The target is a DUF600 family protein from Alteromonadales, or possibly one domain of it, with this sequence: MNNVDNIYENIAEYLVQQITADWKECKVEVEFFGDAAEFDATYTNFEDKSFDLESGYYLFKEFQSLSTIMSDNPEIKWNKATFTLEPSGDFNIDFEWDQELADEIESYDH

Its binding site combines a strand bearing acidic residues, the neighbouring loops, and helical surfaces with aromatic and aliphatic side chains.

The starting design is a 68-residue minibinder: QNPFAPMLLNNPDGHTVPIAKPSVKSLKKLIRRFERRKKKSSDKEGFQKLIDLLKKRLEEVKAALAAQ

Co-folded model of the target and the binder:
Amino acid sequence: MNNVDNIYENIAEYLVQQITADWKECKVEVEFFGDAAEFDATYTNFEDKSFDLESGYYLFKEFQSLSTIMSDNPEIKWNKATFTLEPSGDFNIDFEWDQELADEIESYDH
Amino acid sequence: QNPFAPMLLNNPDGHTVPIAKPSVKSLKKLIRRFERRKKKSSDKEGFQKLIDLLKKRLEEVKAALAAQ
Repeated sequence: MNNVDNIYENIAEYLVQQITADWKECKVEVEFFGDAAEFDATYTNFEDKSFDLESGYYLFKEFQSLSTIMSDNPEIKWNKATFTLEPSGDFNIDFEWDQELADEIESYDH
Repeated sequence: QNPFAPMLLNNPDGHTVPIAKPSVKSLKKLIRRFERRKKKSSDKEGFQKLIDLLKKRLEEVKAALAAQ
């Protein structure tokens, strides 16, 4: 098991530990700014109602580690990610580079 | 208090905003971001409170840097 697989397991464990009801899917959407981030972490039940989950520093630390591992290759970059998980343990993660977000971040000093 | 300590904030939409290393650059970036969100939001007072917290920390960070 490599470091990336550990990160995904840690994220999944952190999310699942917070859910005390029947659930269909949980999802974390992140916009990553480097030293800061914005998280939207939720789960949905079988009636498709959404409930908030805690993100805290724990998720930030995991996504920061992921960014560090992936940034060794400058051709592989992201500033947005979506992690989804089902009760079966099936998960998916999608990465995105949003150039408008990147330009906004760079505009603050130059 | 340590103005460089990490911050954990919530915006009016319920999203969590962790800031691992508060700095002049990172705080200004977030302030600008939430000023833009405030313009489009129905909860302008909620975003203003978040912005005010960030501005307060920004001034504390600036003061700490000037003292070192």

The binder's second strand pairs with the target backbone at A37 and F39, while its first helix lies across target F33, I105 and Y108. All structures and binding outcomes here are computed, and none has been measured. A candidate's substitutions are carried forward only if it outranks the best design so far.

The first candidate, N11M, has an estimated affinity lower than that of the starting design. N11, in the binder's first strand, hydrogen bonds to target E38. Methionine cannot donate that bond, which may explain the loss, although the variant cannot be placed reliably on the target.

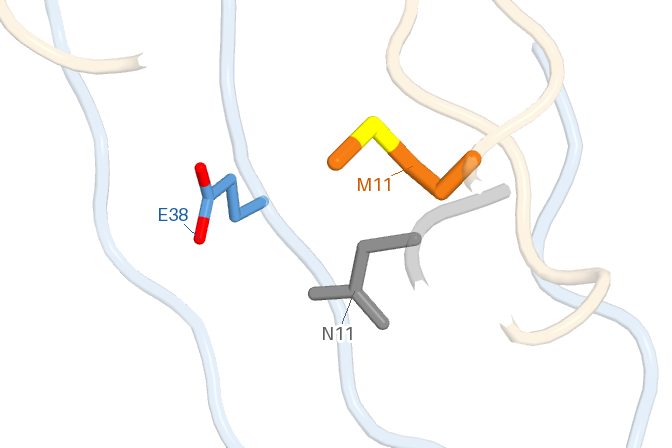
N11M beside target E38, with the old side chain gray, the new one orange and target residues blue. These views use one predicted model apiece and draw its polar contacts as dashes; the text counts only contacts that most of the models share.

R32K, in the first helix, reads as a non-event for predicted binding. The arginine rests against target Y108. Lysine's placement is uncertain, but another long, positive side chain could plausibly serve the same purpose.

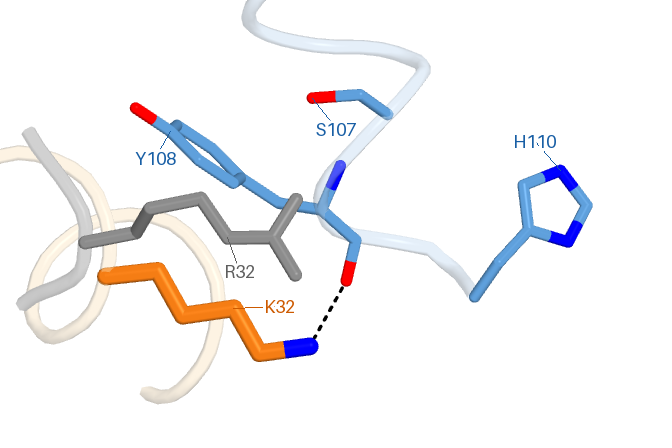
R32K with target S107, Y108 and H110.

If L8M+I19R is introduced, the computed verdict for binding is impairment. These binder strand residues originally make nonpolar contacts, L8 with target G56 and I19 with target A36. Without a dependable model of the new complex, or either substitution alone, the loss cannot be assigned.

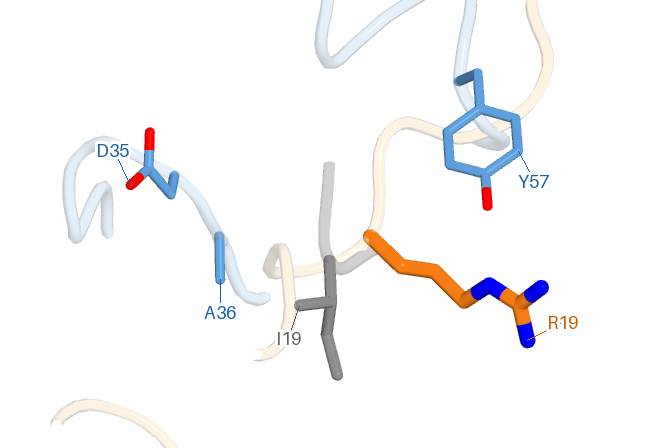
I19R, overlaid on the earlier design's pose, with target D35, A36 and Y57.

K29W is expected to come out far ahead of the starting design. Lysine at this first-helix position touches target I105 and Y108; tryptophan keeps both and also reaches F33, L101 and E104. Its broad ring probably covers this largely hydrophobic patch better than a slender, charged chain. K29W is carried forward.

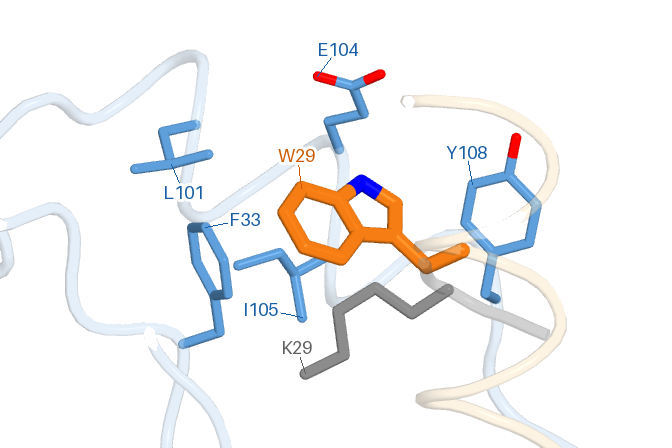
K29W among target F33, L101, E104, I105 and Y108.

Next door, K28E seems to diminish predicted affinity sharply. Both side chains lie against target Y108, and the small contact shifts elsewhere offer no clear explanation. Charge is a likelier cause, since glutamate brings a negative group toward a target region containing E104, E106 and D109.

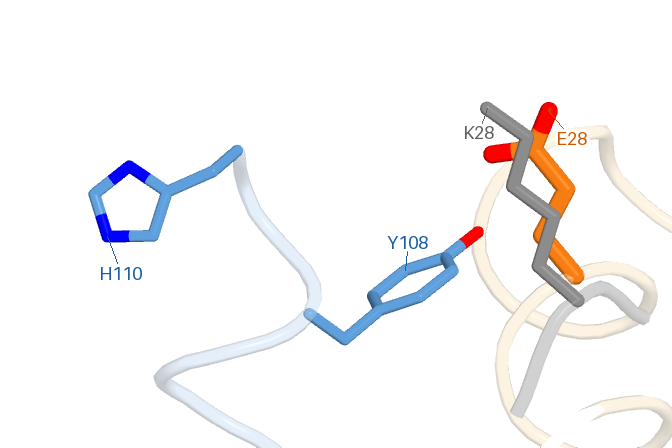
K28E with target Y108 and H110.

The P18Y candidate's affinity is estimated to be higher than that of the best design so far. This second-strand position keeps its backbone hydrogen bond to target A37 and its contacts with Y57 and F60, while exchanging F39 for G56. Tyrosine may suit those aromatic neighbours well enough to outweigh packing lost at binder L8, H15 and L30. P18Y joins K29W.

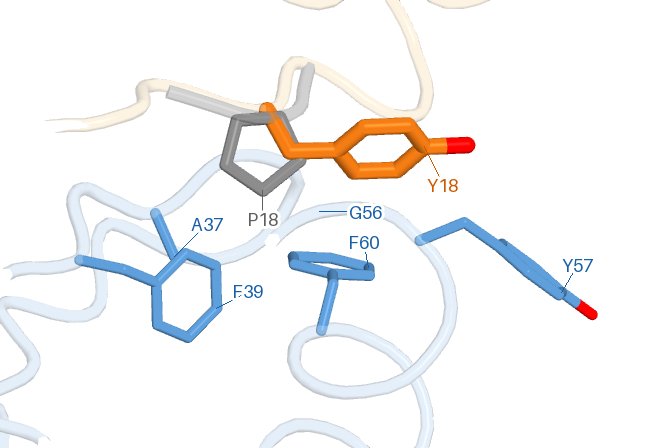
P18Y with target A37, F39, G56, Y57 and F60.

R36K, in the first helix, amounts to little change in modelled binding. Arginine and lysine each form a salt bridge to target E104, suggesting that either positive group will serve.

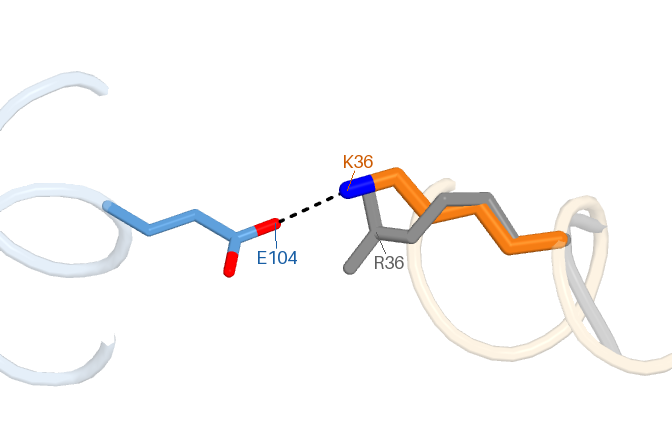
R36K beside target E104.

With W29N, the predicted verdict is weaker binding. Asparagine still touches target I105 and Y108, but gives up tryptophan's packing against F33, L101 and E104 and the hydrogen bond it now makes to E104. Binder R33 gains a salt bridge and K25 loses one. A small polar residue apparently leaves too much of the hydrophobic patch uncovered.

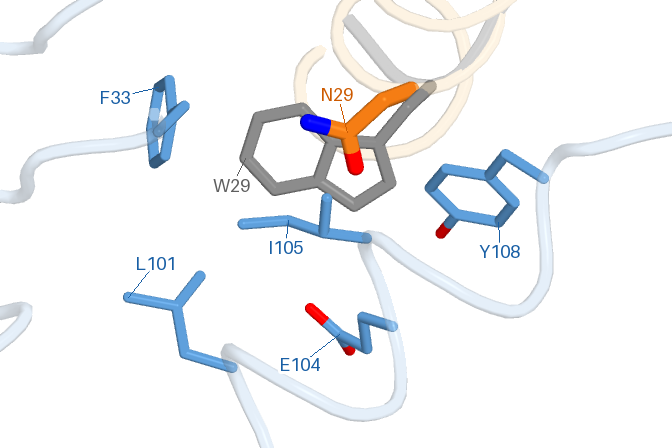
W29N among target F33, L101, E104, I105 and Y108.

R32K, now tried alongside K29W+P18Y, is expected to finish level with the best design so far. This time lysine is modelled against target Y108, just as arginine is, consistent with the two being interchangeable here.

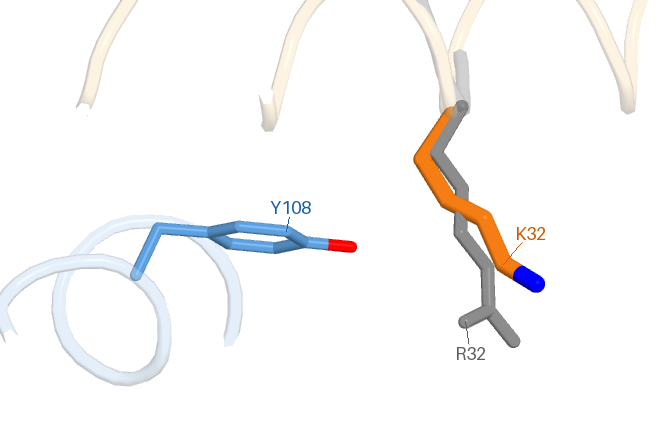
R32K beside target Y108.

H15I, in the second strand, appears to reduce computed affinity. Histidine both touches and hydrogen bonds to target E38 and D40. Isoleucine preserves only the packing, and binder T16 also loses its hydrogen bond to target S55. Placing hydrocarbon against carboxylates without offering a polar partner is probably costly.

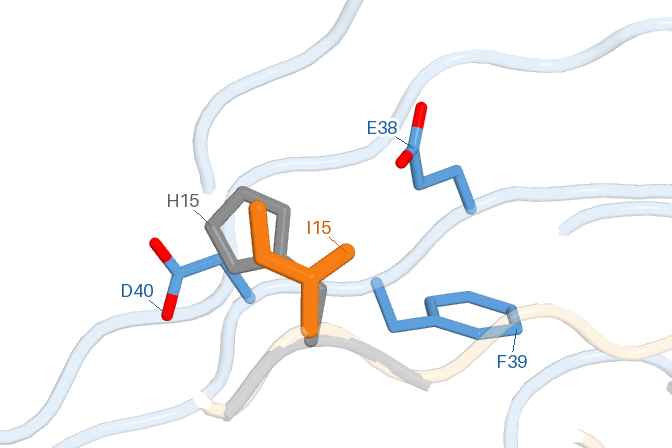
H15I with target E38, F39 and D40.

For H15R, estimated affinity is close to that of the best design so far. Arginine also forgoes histidine's hydrogen bonds while lying against target E38 and D40, but it forms a salt bridge to D40, and binder N11 regains its bond to E38. These polar interactions may supply the compensation that isoleucine lacks.

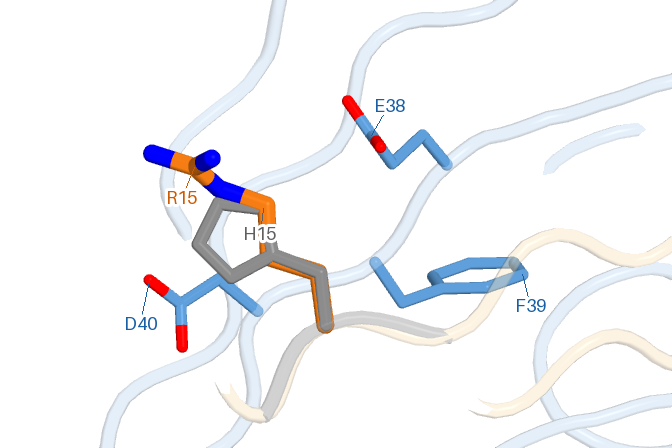
H15R with target E38, F39 and D40.

L8V looks neutral for predicted binding. In the current design this first-strand leucine only grazes target S55 and G56, so little is surrendered when the shorter valine makes no lasting contact.

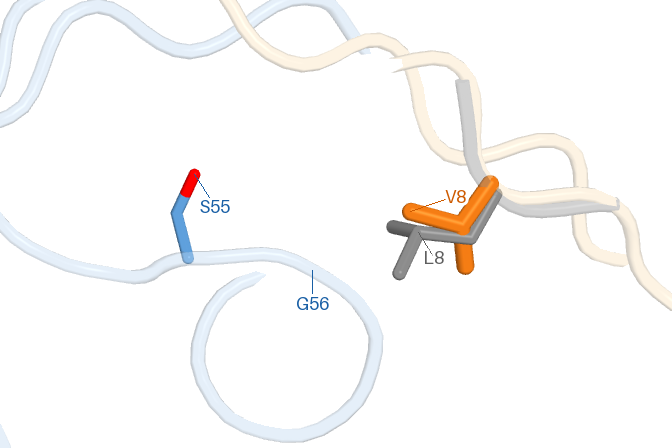
L8V with target S55 and G56.

If S26M+W29F is introduced into the first helix, the computed verdict is improved binding. Serine has no consistent target partner, whereas methionine reaches target F33 and A36. Phenylalanine covers the same residues as tryptophan, without the hydrogen bond to target E104, and binder L30 regains contact with F33. Fuller nonpolar packing around F33 may explain the gain, but neither substitution can take the credit alone. Both are kept.

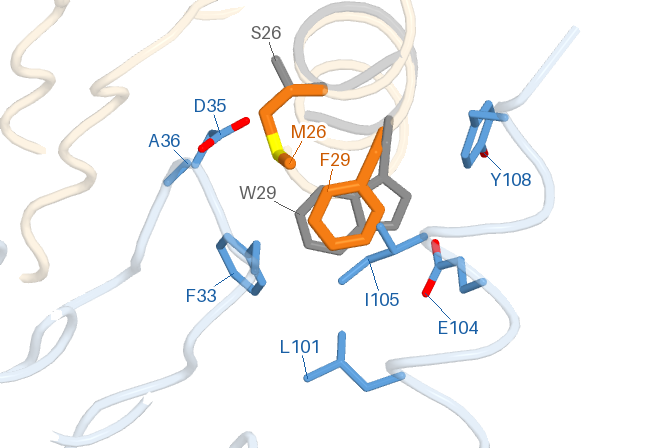
S26M+W29F with target F33, D35, A36, L101, E104, I105 and Y108.

L8T+S42A should, by prediction, come out even with the new best design so far. Threonine loses only leucine's glancing contact with target S55 and G56, and binder loop position 42 has no regular contact with the target as either serine or alanine.

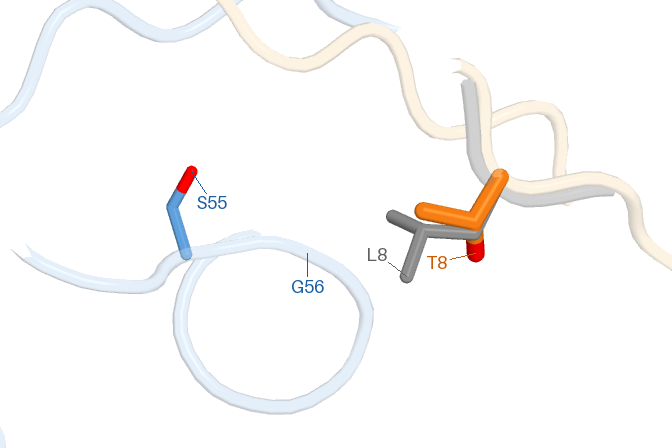
L8T with target S55 and G56.

R37K seems to leave modelled affinity intact. The salt bridge from this first-helix position to target E38 survives, so charge again appears to matter more than the group carrying it.

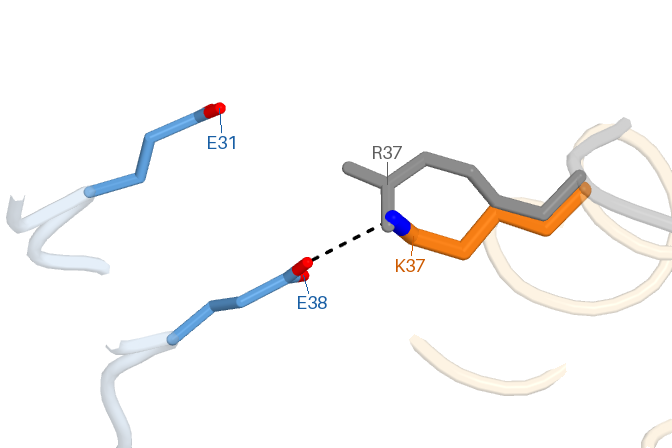
R37K with target E31 and E38.

The K28T candidate is estimated to bind about as well as the best design so far. Threonine, like lysine, leans on target Y108. Positive charge thus seems dispensable here, which suggests that K28E suffers mainly from adding a negative one.

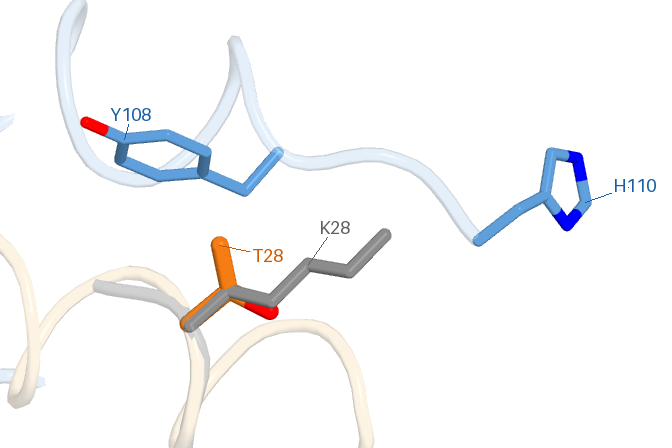
K28T with target Y108 and H110.

I19Y+R32S registers as a loss for predicted binding. On the second strand, tyrosine keeps isoleucine's contact with target A36. On the helix, serine replaces arginine's now faint contacts with target E104 and Y108 by a hydrogen bond to Y108. Binder K21, however, loses its backbone hydrogen bond to target D35. Disturbed pairing at the strand's end may be responsible, though the two substitutions cannot be separated.

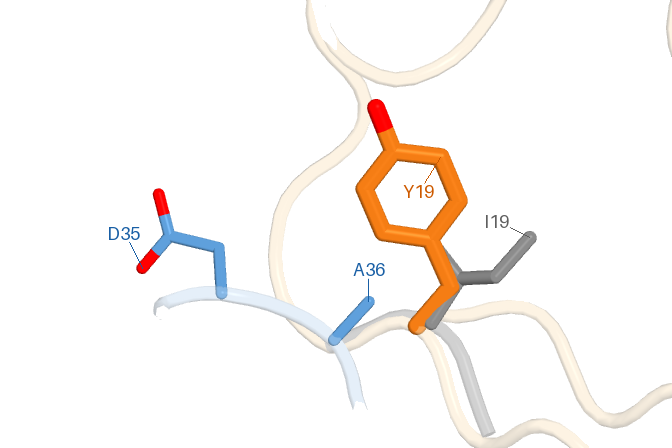
I19Y with target D35 and A36.

For L8T+F29L, the computed verdict is essentially unchanged binding. Threonine again gives up only marginal contact. Leucine at position 29 retains target F33, E104, I105 and Y108 but misses L101. Binder K25 loses a salt bridge to target E106 and M26 leaves A36, while binder R33 gains a salt bridge to E104. In this setting, leucine apparently covers enough of the patch.

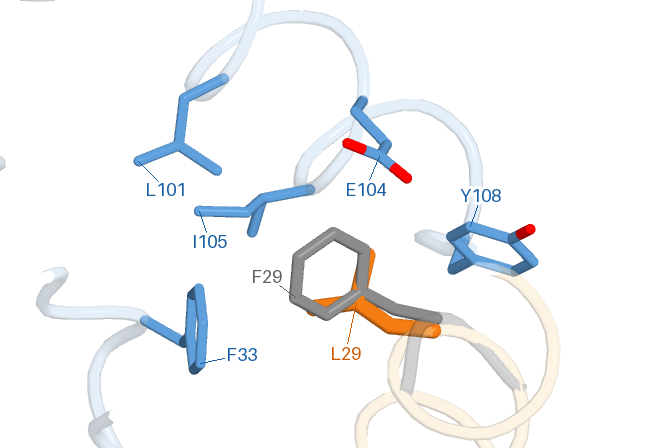
F29L among target F33, L101, E104, I105 and Y108.

The best design overall carries P18Y+S26M+K29F and is predicted to bind far better than the starting design, with a confidently modelled interface. Its sequence is: QNPFAPMLLNNPDGHTVYIAKPSVKMLKFLIRRFERRKKKSSDKEGFQKLIDLLKKRLEEVKAALAAQ

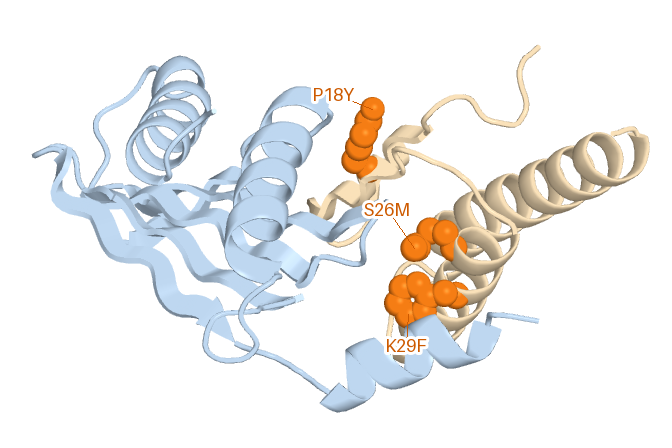
The final complex, with the target pale blue, the binder pale orange and side chains that differ from the start as orange spheres.

Against this target, the predictions favor a binder that combines strand pairing with hydrophobic packing from a helix. The backbones of binder T16, Y18, A20 and K21 hydrogen bond along target F39, A37 and D35, and tyrosine is preferred to proline at position 18, against target Y57 and F60. Binder position 29 calls for a sizeable hydrophobic side chain facing target F33, I105 and Y108: tryptophan serves, as do phenylalanine and leucine alongside M26, whereas lysine and asparagine fare worse.

Around this core, the predictions favor partners for the target's acids. Histidine or arginine suits binder position 15, beside target E38 and D40, and either arginine or lysine suits positions 36 and 37. Binder K25 and R33 add further salt bridges, though neither is varied. Position 8 tolerates valine or threonine. The changes to avoid are a negative charge at position 28, a nonpolar replacement at 15, a small polar residue at 29 and, more tentatively, anything that loosens the backbone pairing near target D35.